# A nanobody against Sporosarcina YhjD

Target, YhjD from Sporosarcina: MPFLPNEALPYMENYIYLPMLLTILERDRSILEKIPFKLKDPYLYLVDETMNAITVDLQKTAEYLRQHHMKVIRRSTDELFTEYLFLHNGYEDTRRYLNVRLRNRTEELLHQYLRKLERQSF

Starting nanobody, numbered sequentially along the chain: QVQLVESGGGLVQAGGSLRLSCGASGTSTPPRLMGWYRQASGKQRELVASITINGKTEYADSVKGRFTISRDNAKNTVYLQMNSLKPEDTAVYYCKALRVRDGRLPEYWGQGTQVTVSS

Modelled complex:
Amino acid sequence: MPFLPNEALPYMENYIYLPMLLTILERDRSILEKIPFKLKDPYLYLVDETMNAITVDLQKTAEYLRQHHMKVIRRSTDELFTEYLFLHNGYEDTRRYLNVRLRNRTEELLHQYLRKLERQSF
Amino acid sequence: QVQLVESGGGLVQAGGSLRLSCGASGTSTPPRLMGWYRQASGKQRELVASITINGKTEYADSVKGRFTISRDNAKNTVYLQMNSLKPEDTAVYYCKALRVRDGRLPEYWGQGTQVTVSS
């Protein structure tokens, strides 16, 4: 992958993983909202603050890609793989990701966001 | 599908105020993030302010304390109150909406509204 700067890779990967994580959390939030917990609001607050943090990071990610003339395009998905096209300065790079690895990385990111929120204000 | 319609731009004297509005139509759910970008002549488009569906805000340093972003999720509308305007604020202001759909990140942009601050 000779054309991707080291500092750009985290932003390009965030563009892959963070939308997936937000999609999952939106679904989970709608389920949580319907379940009759006795103390529901703290769980909804945690999910909402997590989605806020991810959304802010995704905005920064999209801005970085735009400023550096980079694009990440999901091309295709089958049972095992999802293919992404990375565009930078007229060069193209195609990467295939195992779907199970995408899911595992998304879960790891969720853990990281939850730990970050716990350390901050609450 | 999603359409963004800006309003509220115009000509104003330095020190004055303007309020921009942007309504989002063609969606059944509020966008995850709405915001304002601006592009001055000969410059790159830059973030001015953004607000998440739950009210978390971000501002460019150059506008902190002068601009306030807010949103009305029931109307799918975002507002930018611009106070203490300076000639440097002259630009085309674009509304942006960011949605997450099926693990993808579709972005939507308005056509832009001109803000001109005369000295």
């Amino acid at each position: 992958m000779p054309f991707l700067p080291n500092e750009a890779l985290p932003y390009m990967e965030n563009y892959i993983y963070l939308p997936m994580l937000l999609t999952i959390l939106e679904r989970d939030r709608s389920i949580l909202e319907k379940i009759p917990f006795k103390l529901k609001d703290p769980y909804l607050y945690l999910v909402d603050e997590t989605m806020n943090a991810i959304t802010v990071d995704l905005q920064k990610t999209a801005e970085y890609l735009r400023q550096h003339h980079m694009k990440v395009i999901r091309r295709s998905t089958d049972e095992l793989f999802t293919e992404y096209l990375f565009l930078h300065n007229g060069y193209e790079d195609t990467r295939r990701y195992l779907n199970v690895r995408l899911r595992n990385r998304t879960e790891e990111l969720l853990h990281q966001y939850l730990r970050k929120l716990e350390r901050q204000s609450f | 599908q999603v359409q963004l319609v800006e309003s509220g731009g115009g000509l104003v004297q330095a020190g004055g105020s303007l309020r921009l509005s942007c309504g989002a139509s063609g969606t059944s759910t509020p966008p995850r993030l709405m915001g304002w970008y601006r592009q001055a002549s000969g410059k790159q488009r830059e973030l001015v302010a953004s607000i998440t569906i739950n009210g978390k805000t971000e501002y460019a340093d150059s506008v902190k304390g002068r601009f306030t972003i807010s949103r009305d999720n029931a109307k799918n509308t975002v507002y930018l109150q611009m106070n203490s305007l300076k000639p440097e604020d002259t630009a085309v202001y674009y509304c942006k909406a960011l949605r997450v759909r099926d693990g993808r990140l579709p972005e939507y942009w308005g056509q832009g509204t001109q803000v001109t601050v005369s000295s």

Every structure and outcome here is a prediction, and none rests on measured binding.

## The CDR loops and target T23, T55 and R74

Round 1 makes T52R and L105G in the nanobody. T52, in CDR2, hydrogen-bonds to target N52 and rests on T55, while L105, in CDR3, lies against target Y15 and L58. Predicted affinity decreases sharply, and no reliable pose emerges. Crowding by arginine or extra loop flexibility from glycine could be responsible.

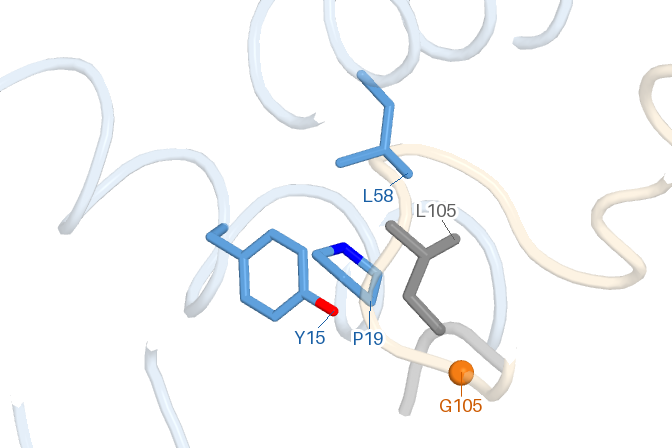
L105G, laid onto the earlier pose near target Y15, P19 and L58, with the old side chain gray, the new one orange and target residues blue. Throughout, dashed lines are the polar contacts of just the one model drawn; only those that persist from model to model count as bonds in the text.

Round 2 combines S28T, T57P and D102G. Only D102, in CDR3, has a steady contact, a backbone hydrogen bond to target R74. The variant underperforms in silico. G102 merely grazes target T23, and the pose shifts, taking binder L33 off target T55 and Q59. Glycine and proline both alter backbone preferences, so either might unsettle the fit.

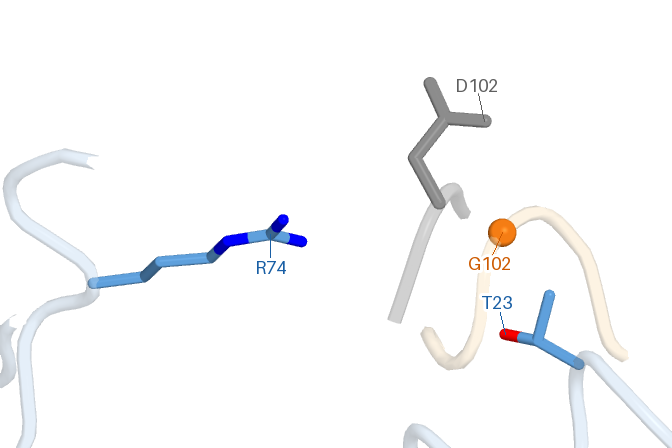
D102G with target T23 and R74.

Round 3 changes CDR3 with V100T and R104W. V100 nestles among target P19, L22 and T23, and R104 lies against target R74 despite their like charges. The pair is predicted to weaken binding. T100 hydrogen-bonds to target E26, and W104 spreads over target Y15, V72, I73 and R74. These gains may not repay the loss of valine's nonpolar packing.

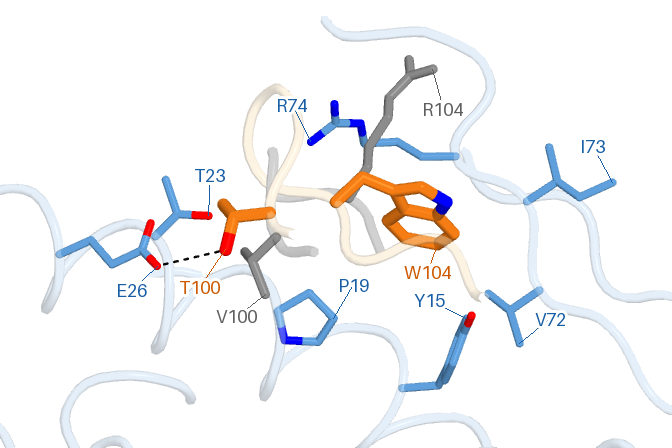
R104W and V100T with target Y15, P19, T23, E26 and R74.

Round 4 brings L33N, G103L and R104T. L33, in CDR1, covers target T55 and Q59, the G103 backbone hydrogen-bonds to target T23, and R104 meets target R74. The set is predicted to be severely damaging, leaving no dependable pose. Lost packing at 33 or a strained turn at 103 would each be plausible.

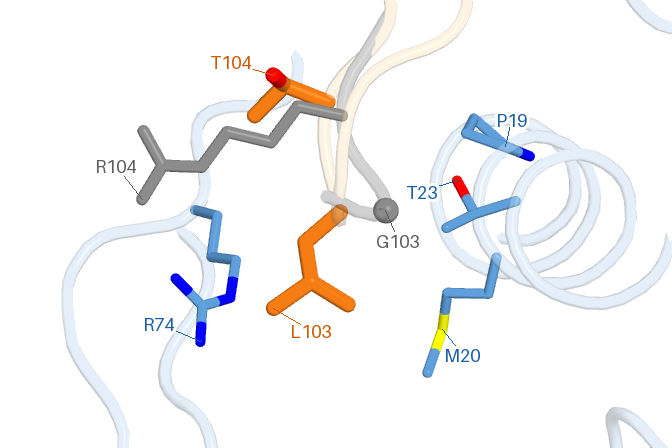
G103L and R104T with target P19, M20, T23 and R74.

Round 5 tries V100I and D102T, at the valine touching target P19, L22 and T23 and the aspartate whose backbone binds target R74. Predicted affinity decreases. T102 keeps the backbone bond, but I100 loses target P19, suggesting that the larger side chain seats less well. Binder R45, in the framework, also loses its backbone bond to target R66.

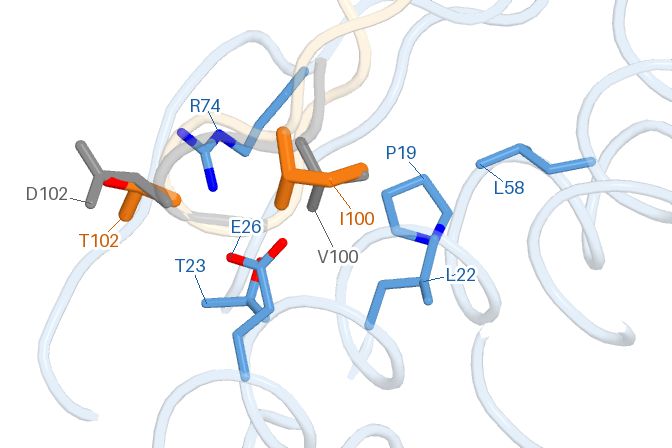
V100I and D102T with target P19, L22, T23 and R74.

## Around target E26, N52 and V56

Round 6 pairs R32G with E58D. R32, in CDR1, forms a salt bridge with target E26 and leans on T55, while E58, in CDR2, touches target V56. The variant underperforms badly in silico, with no trustworthy pose. Removal of the salt bridge is the obvious suspect, though the shorter acid at 58 may contribute.

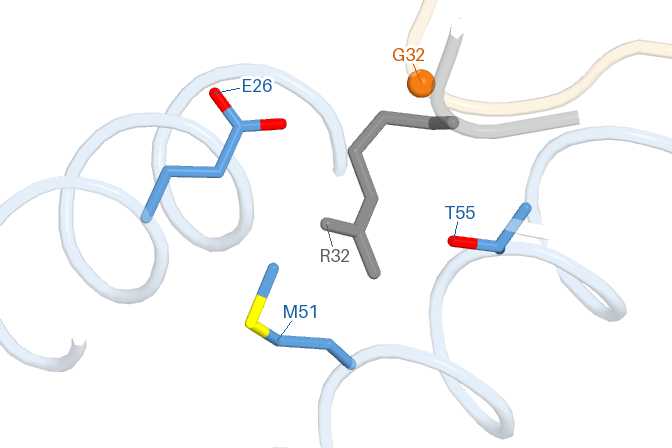
R32G with target E26, M51 and T55.

Round 7 makes T52A and L105K, replacing the residues that meet target N52 and T55, and target Y15 and L58, respectively. The pair is predicted to be tolerated, with no clear gain, and the working design stands. Neither new residue holds a steady contact, but binder R32 gains hydrogen bonds to target N52 and T55, perhaps compensating. The original contacts at 52 and 105 therefore look dispensable.

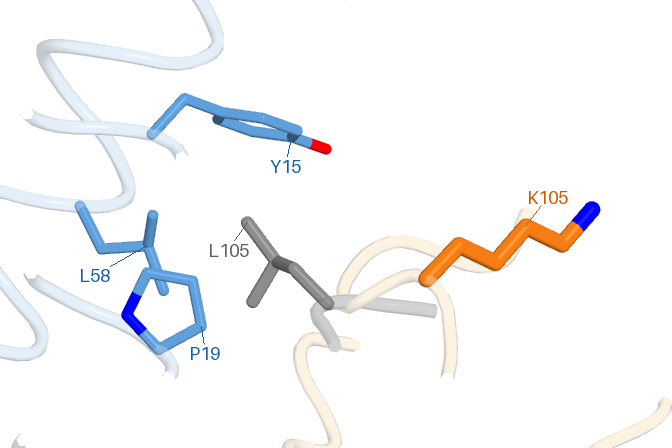
L105K with target Y15, P19 and L58.

Round 8 introduces N54R, V100L and G103A. N54, in CDR2, brushes target D48 and N52, V100 sits among target P19, L22 and T23, and G103 bonds to target T23. Predicted affinity decreases steeply, and the complex cannot be placed with confidence. All three changes add bulk, so crowding is possible at any of them.

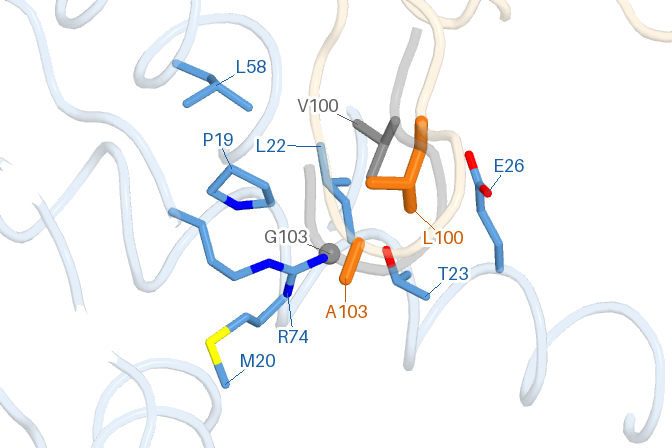
V100L and G103A, laid onto the earlier pose near target P19, L22 and T23.

Round 9 makes V100S alone, again at target P19, L22 and T23. It is predicted to weaken binding. Serine still touches target L22 and hydrogen-bonds to T23, but loses P19, while binder R32, T52 and K56 each shed some packing. Valine's nonpolar shape seems to serve this helical patch better than a hydroxyl does.

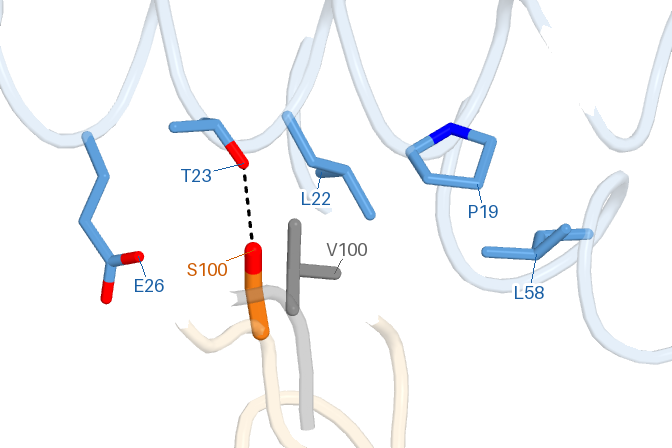
V100S with target P19, L22 and T23.

Round 10 changes CDR2 with S50H and N54Y. S50 only skims target Q59, as N54 does target D48 and N52. The combination is predicted to be very damaging. H50 makes little contact, and Y54 settles against target R29, D48 and M51, but the backbone bonds from binder R45 and G103 disappear. The rings may lever the nanobody away from those anchors.

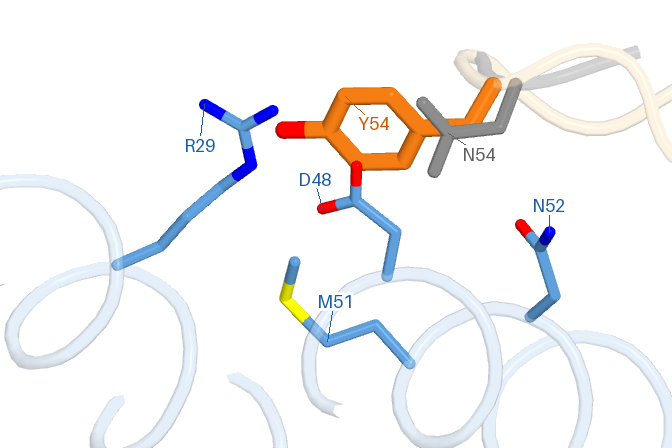
N54Y with target R29, D48, M51 and N52.

Round 11 tests T29R, at a CDR1 position with no steady contact. Predicted affinity is essentially unchanged, and the change is not kept. The arginine finds no lasting partner either. Elsewhere, binder E107 gains a salt bridge to target R66 while binder R45 loses its bond there, possibly an even trade.

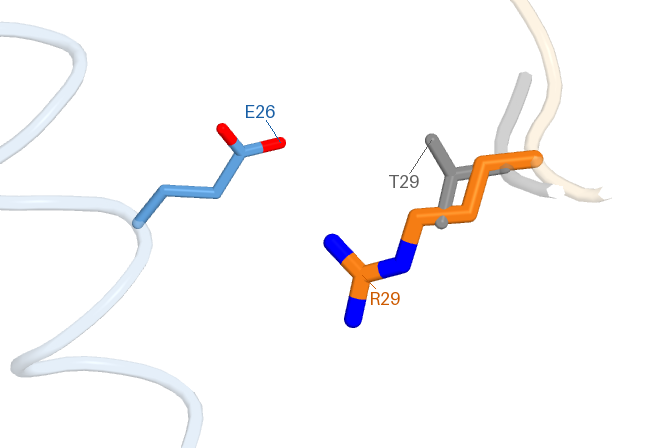
T29R with target E26.

Round 12 combines N54R, R101P and D102S. N54 lightly touches target D48 and N52, R101 grazes target T23, and the D102 backbone binds target R74. The set is predicted to weaken binding greatly and gives no credible pose. Proline may distort CDR3, although N54R, shared with round 8, is also a suspect.

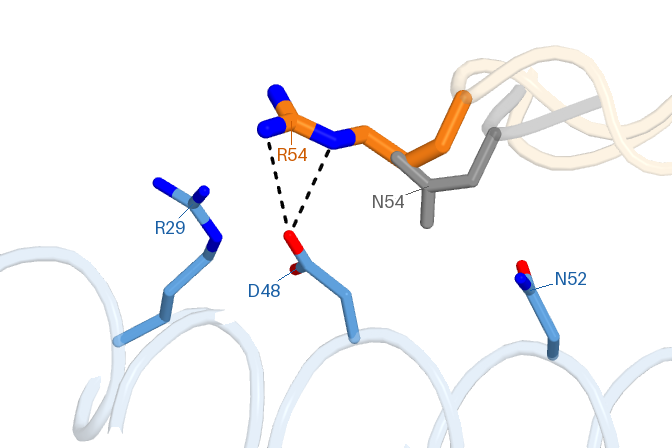
N54R with target R29, D48 and N52.

## The helical face from target D48 to E63, and the CDR3 tip

Round 13 makes E58Q, where the glutamate rests on target V56. Predicted affinity increases, and this becomes the working design. Glutamine keeps that contact, and framework Y37 now packs against target E63 as well as hydrogen-bonding to it. A neutral amide may be easier than a charge to bury beside valine, though the contacts explain little.

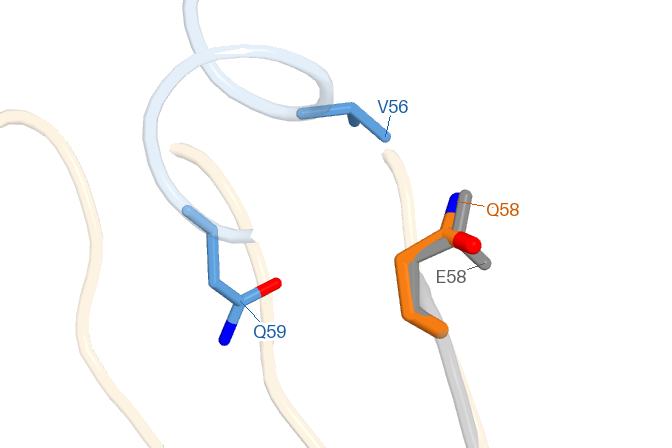
E58Q with target V56 and Q59.

Round 14 applies R32Y and T52K. R32 holds the salt bridge to target E26, and T52 meets target N52 and T55. Against the new working design, the variant underperforms heavily in silico and has no convincing pose. Tyrosine cannot form the salt bridge, and lysine, like arginine earlier, may be too long for position 52.

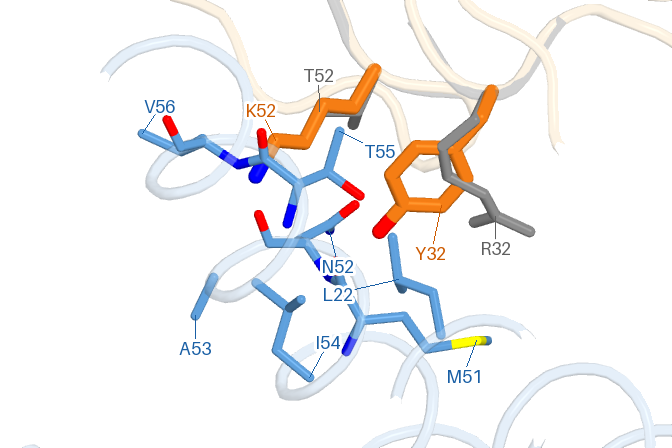
R32Y and T52K, laid onto the earlier pose near target L22, M51, N52, T55 and V56.

Round 15 makes T52W, K56Q and G103W. T52 contacts target N52 and T55, K56 lies along target N52 and V56, and G103 bonds to target T23. Predicted affinity decreases markedly. W52 covers target N52, T55 and V56, Q56 hydrogen-bonds to target E49 and N52, and W103 keeps its backbone bond while contacting target M20, T23 and R74. However, the pose shifts and binder L33 leaves target T55 and Q59, suggesting that the tryptophans fit only by displacing the nanobody.

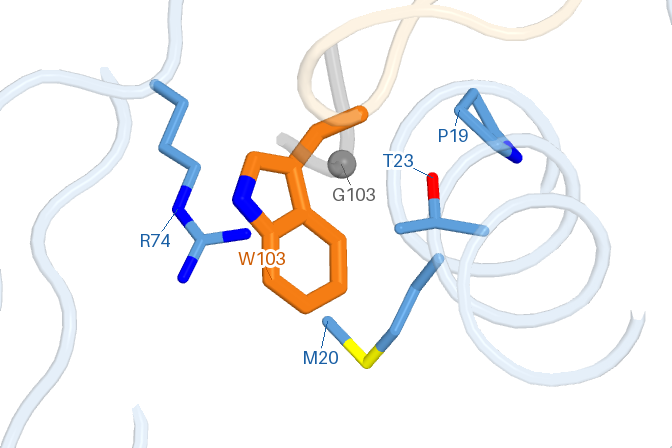
G103W with target P19, M20, T23 and R74.

Round 16 pairs N54G with L98F. In the working design, N54 touches target D48 and hydrogen-bonds to N52, while L98, in CDR3, makes no steady contact. The pair is predicted to be advantageous, and both changes carry forward. G54 binds target N52 through its backbone, and F98 reaches target T55, L58 and Q59. Binder K96 takes over from S50 in bonding to target Q59, and Q58 loses target V56. The ring probably fills unused space and glycine may ease the CDR2 turn, but their contributions cannot be separated.

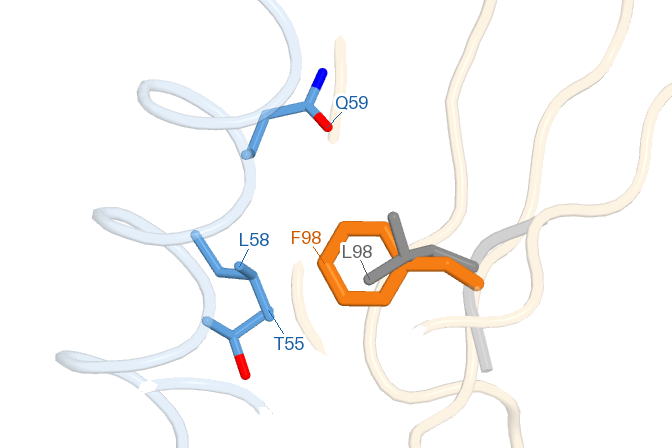
L98F with target T55, L58 and Q59.

Round 17 combines T29R, R104V and P106E. T29 and P106 lack steady contacts, and R104 sits against the like-charged target R74. The variant outperforms the working design in silico, and all three changes are kept. V104 still packs on target R74, binder R29 and E106 have no steady partners, and binder Q58 regains target V56. Relief of charge repulsion is a reasonable guess, but tryptophan and threonine also removed that charge in variants that fared worse, so the credit remains uncertain.

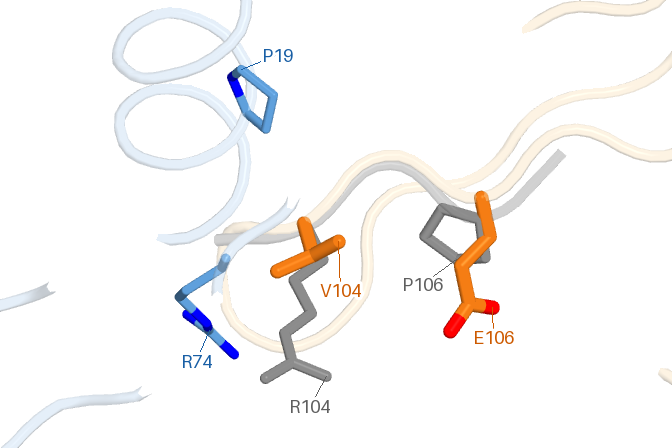
R104V and P106E with target P19 and R74.

## What YhjD wants from a binder

The best design carries T29R, N54G, E58Q, L98F, R104V and P106E. It has a confidently modelled interface and is predicted to bind far better than the starting nanobody.

Its sequence: QVQLVESGGGLVQAGGSLRLSCGASGTSRPPRLMGWYRQASGKQRELVASITIGGKTQYADSVKGRFTISRDNAKNTVYLQMNSLKPEDTAVYYCKAFRVRDGVLEEYWGQGTQVTVSS

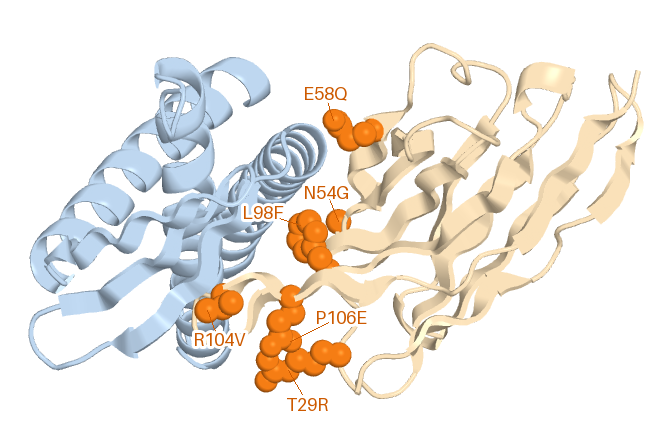
The final complex, with the target pale blue, the binder pale orange and side chains that differ from the start as orange spheres.

The predictions favor nonpolar packing along the target's helices: binder L33 and F98 over target T55 and Q59, F98 also on target L58, and V100 against target P19 and L22. Around this, they favor binder R32 paired with target E26, a neutral Q58 beside target V56, and backbone bonds from binder G54, D102 and G103 to target N52, R74 and T23. A compact, uncharged V104 appears to suit target R74. Framework Y37 and R45, never varied, hold target Q59, E63 and R66.

The predictions argue against replacing R32 or V100, and against bulky residues at binder positions 52, 54 and 103, although most of that evidence comes from combined changes. Binder positions 29 and 105 seem more forgiving. New contacts are a poor guide on their own, since several variants gain them while losing existing anchors and are predicted to bind more weakly.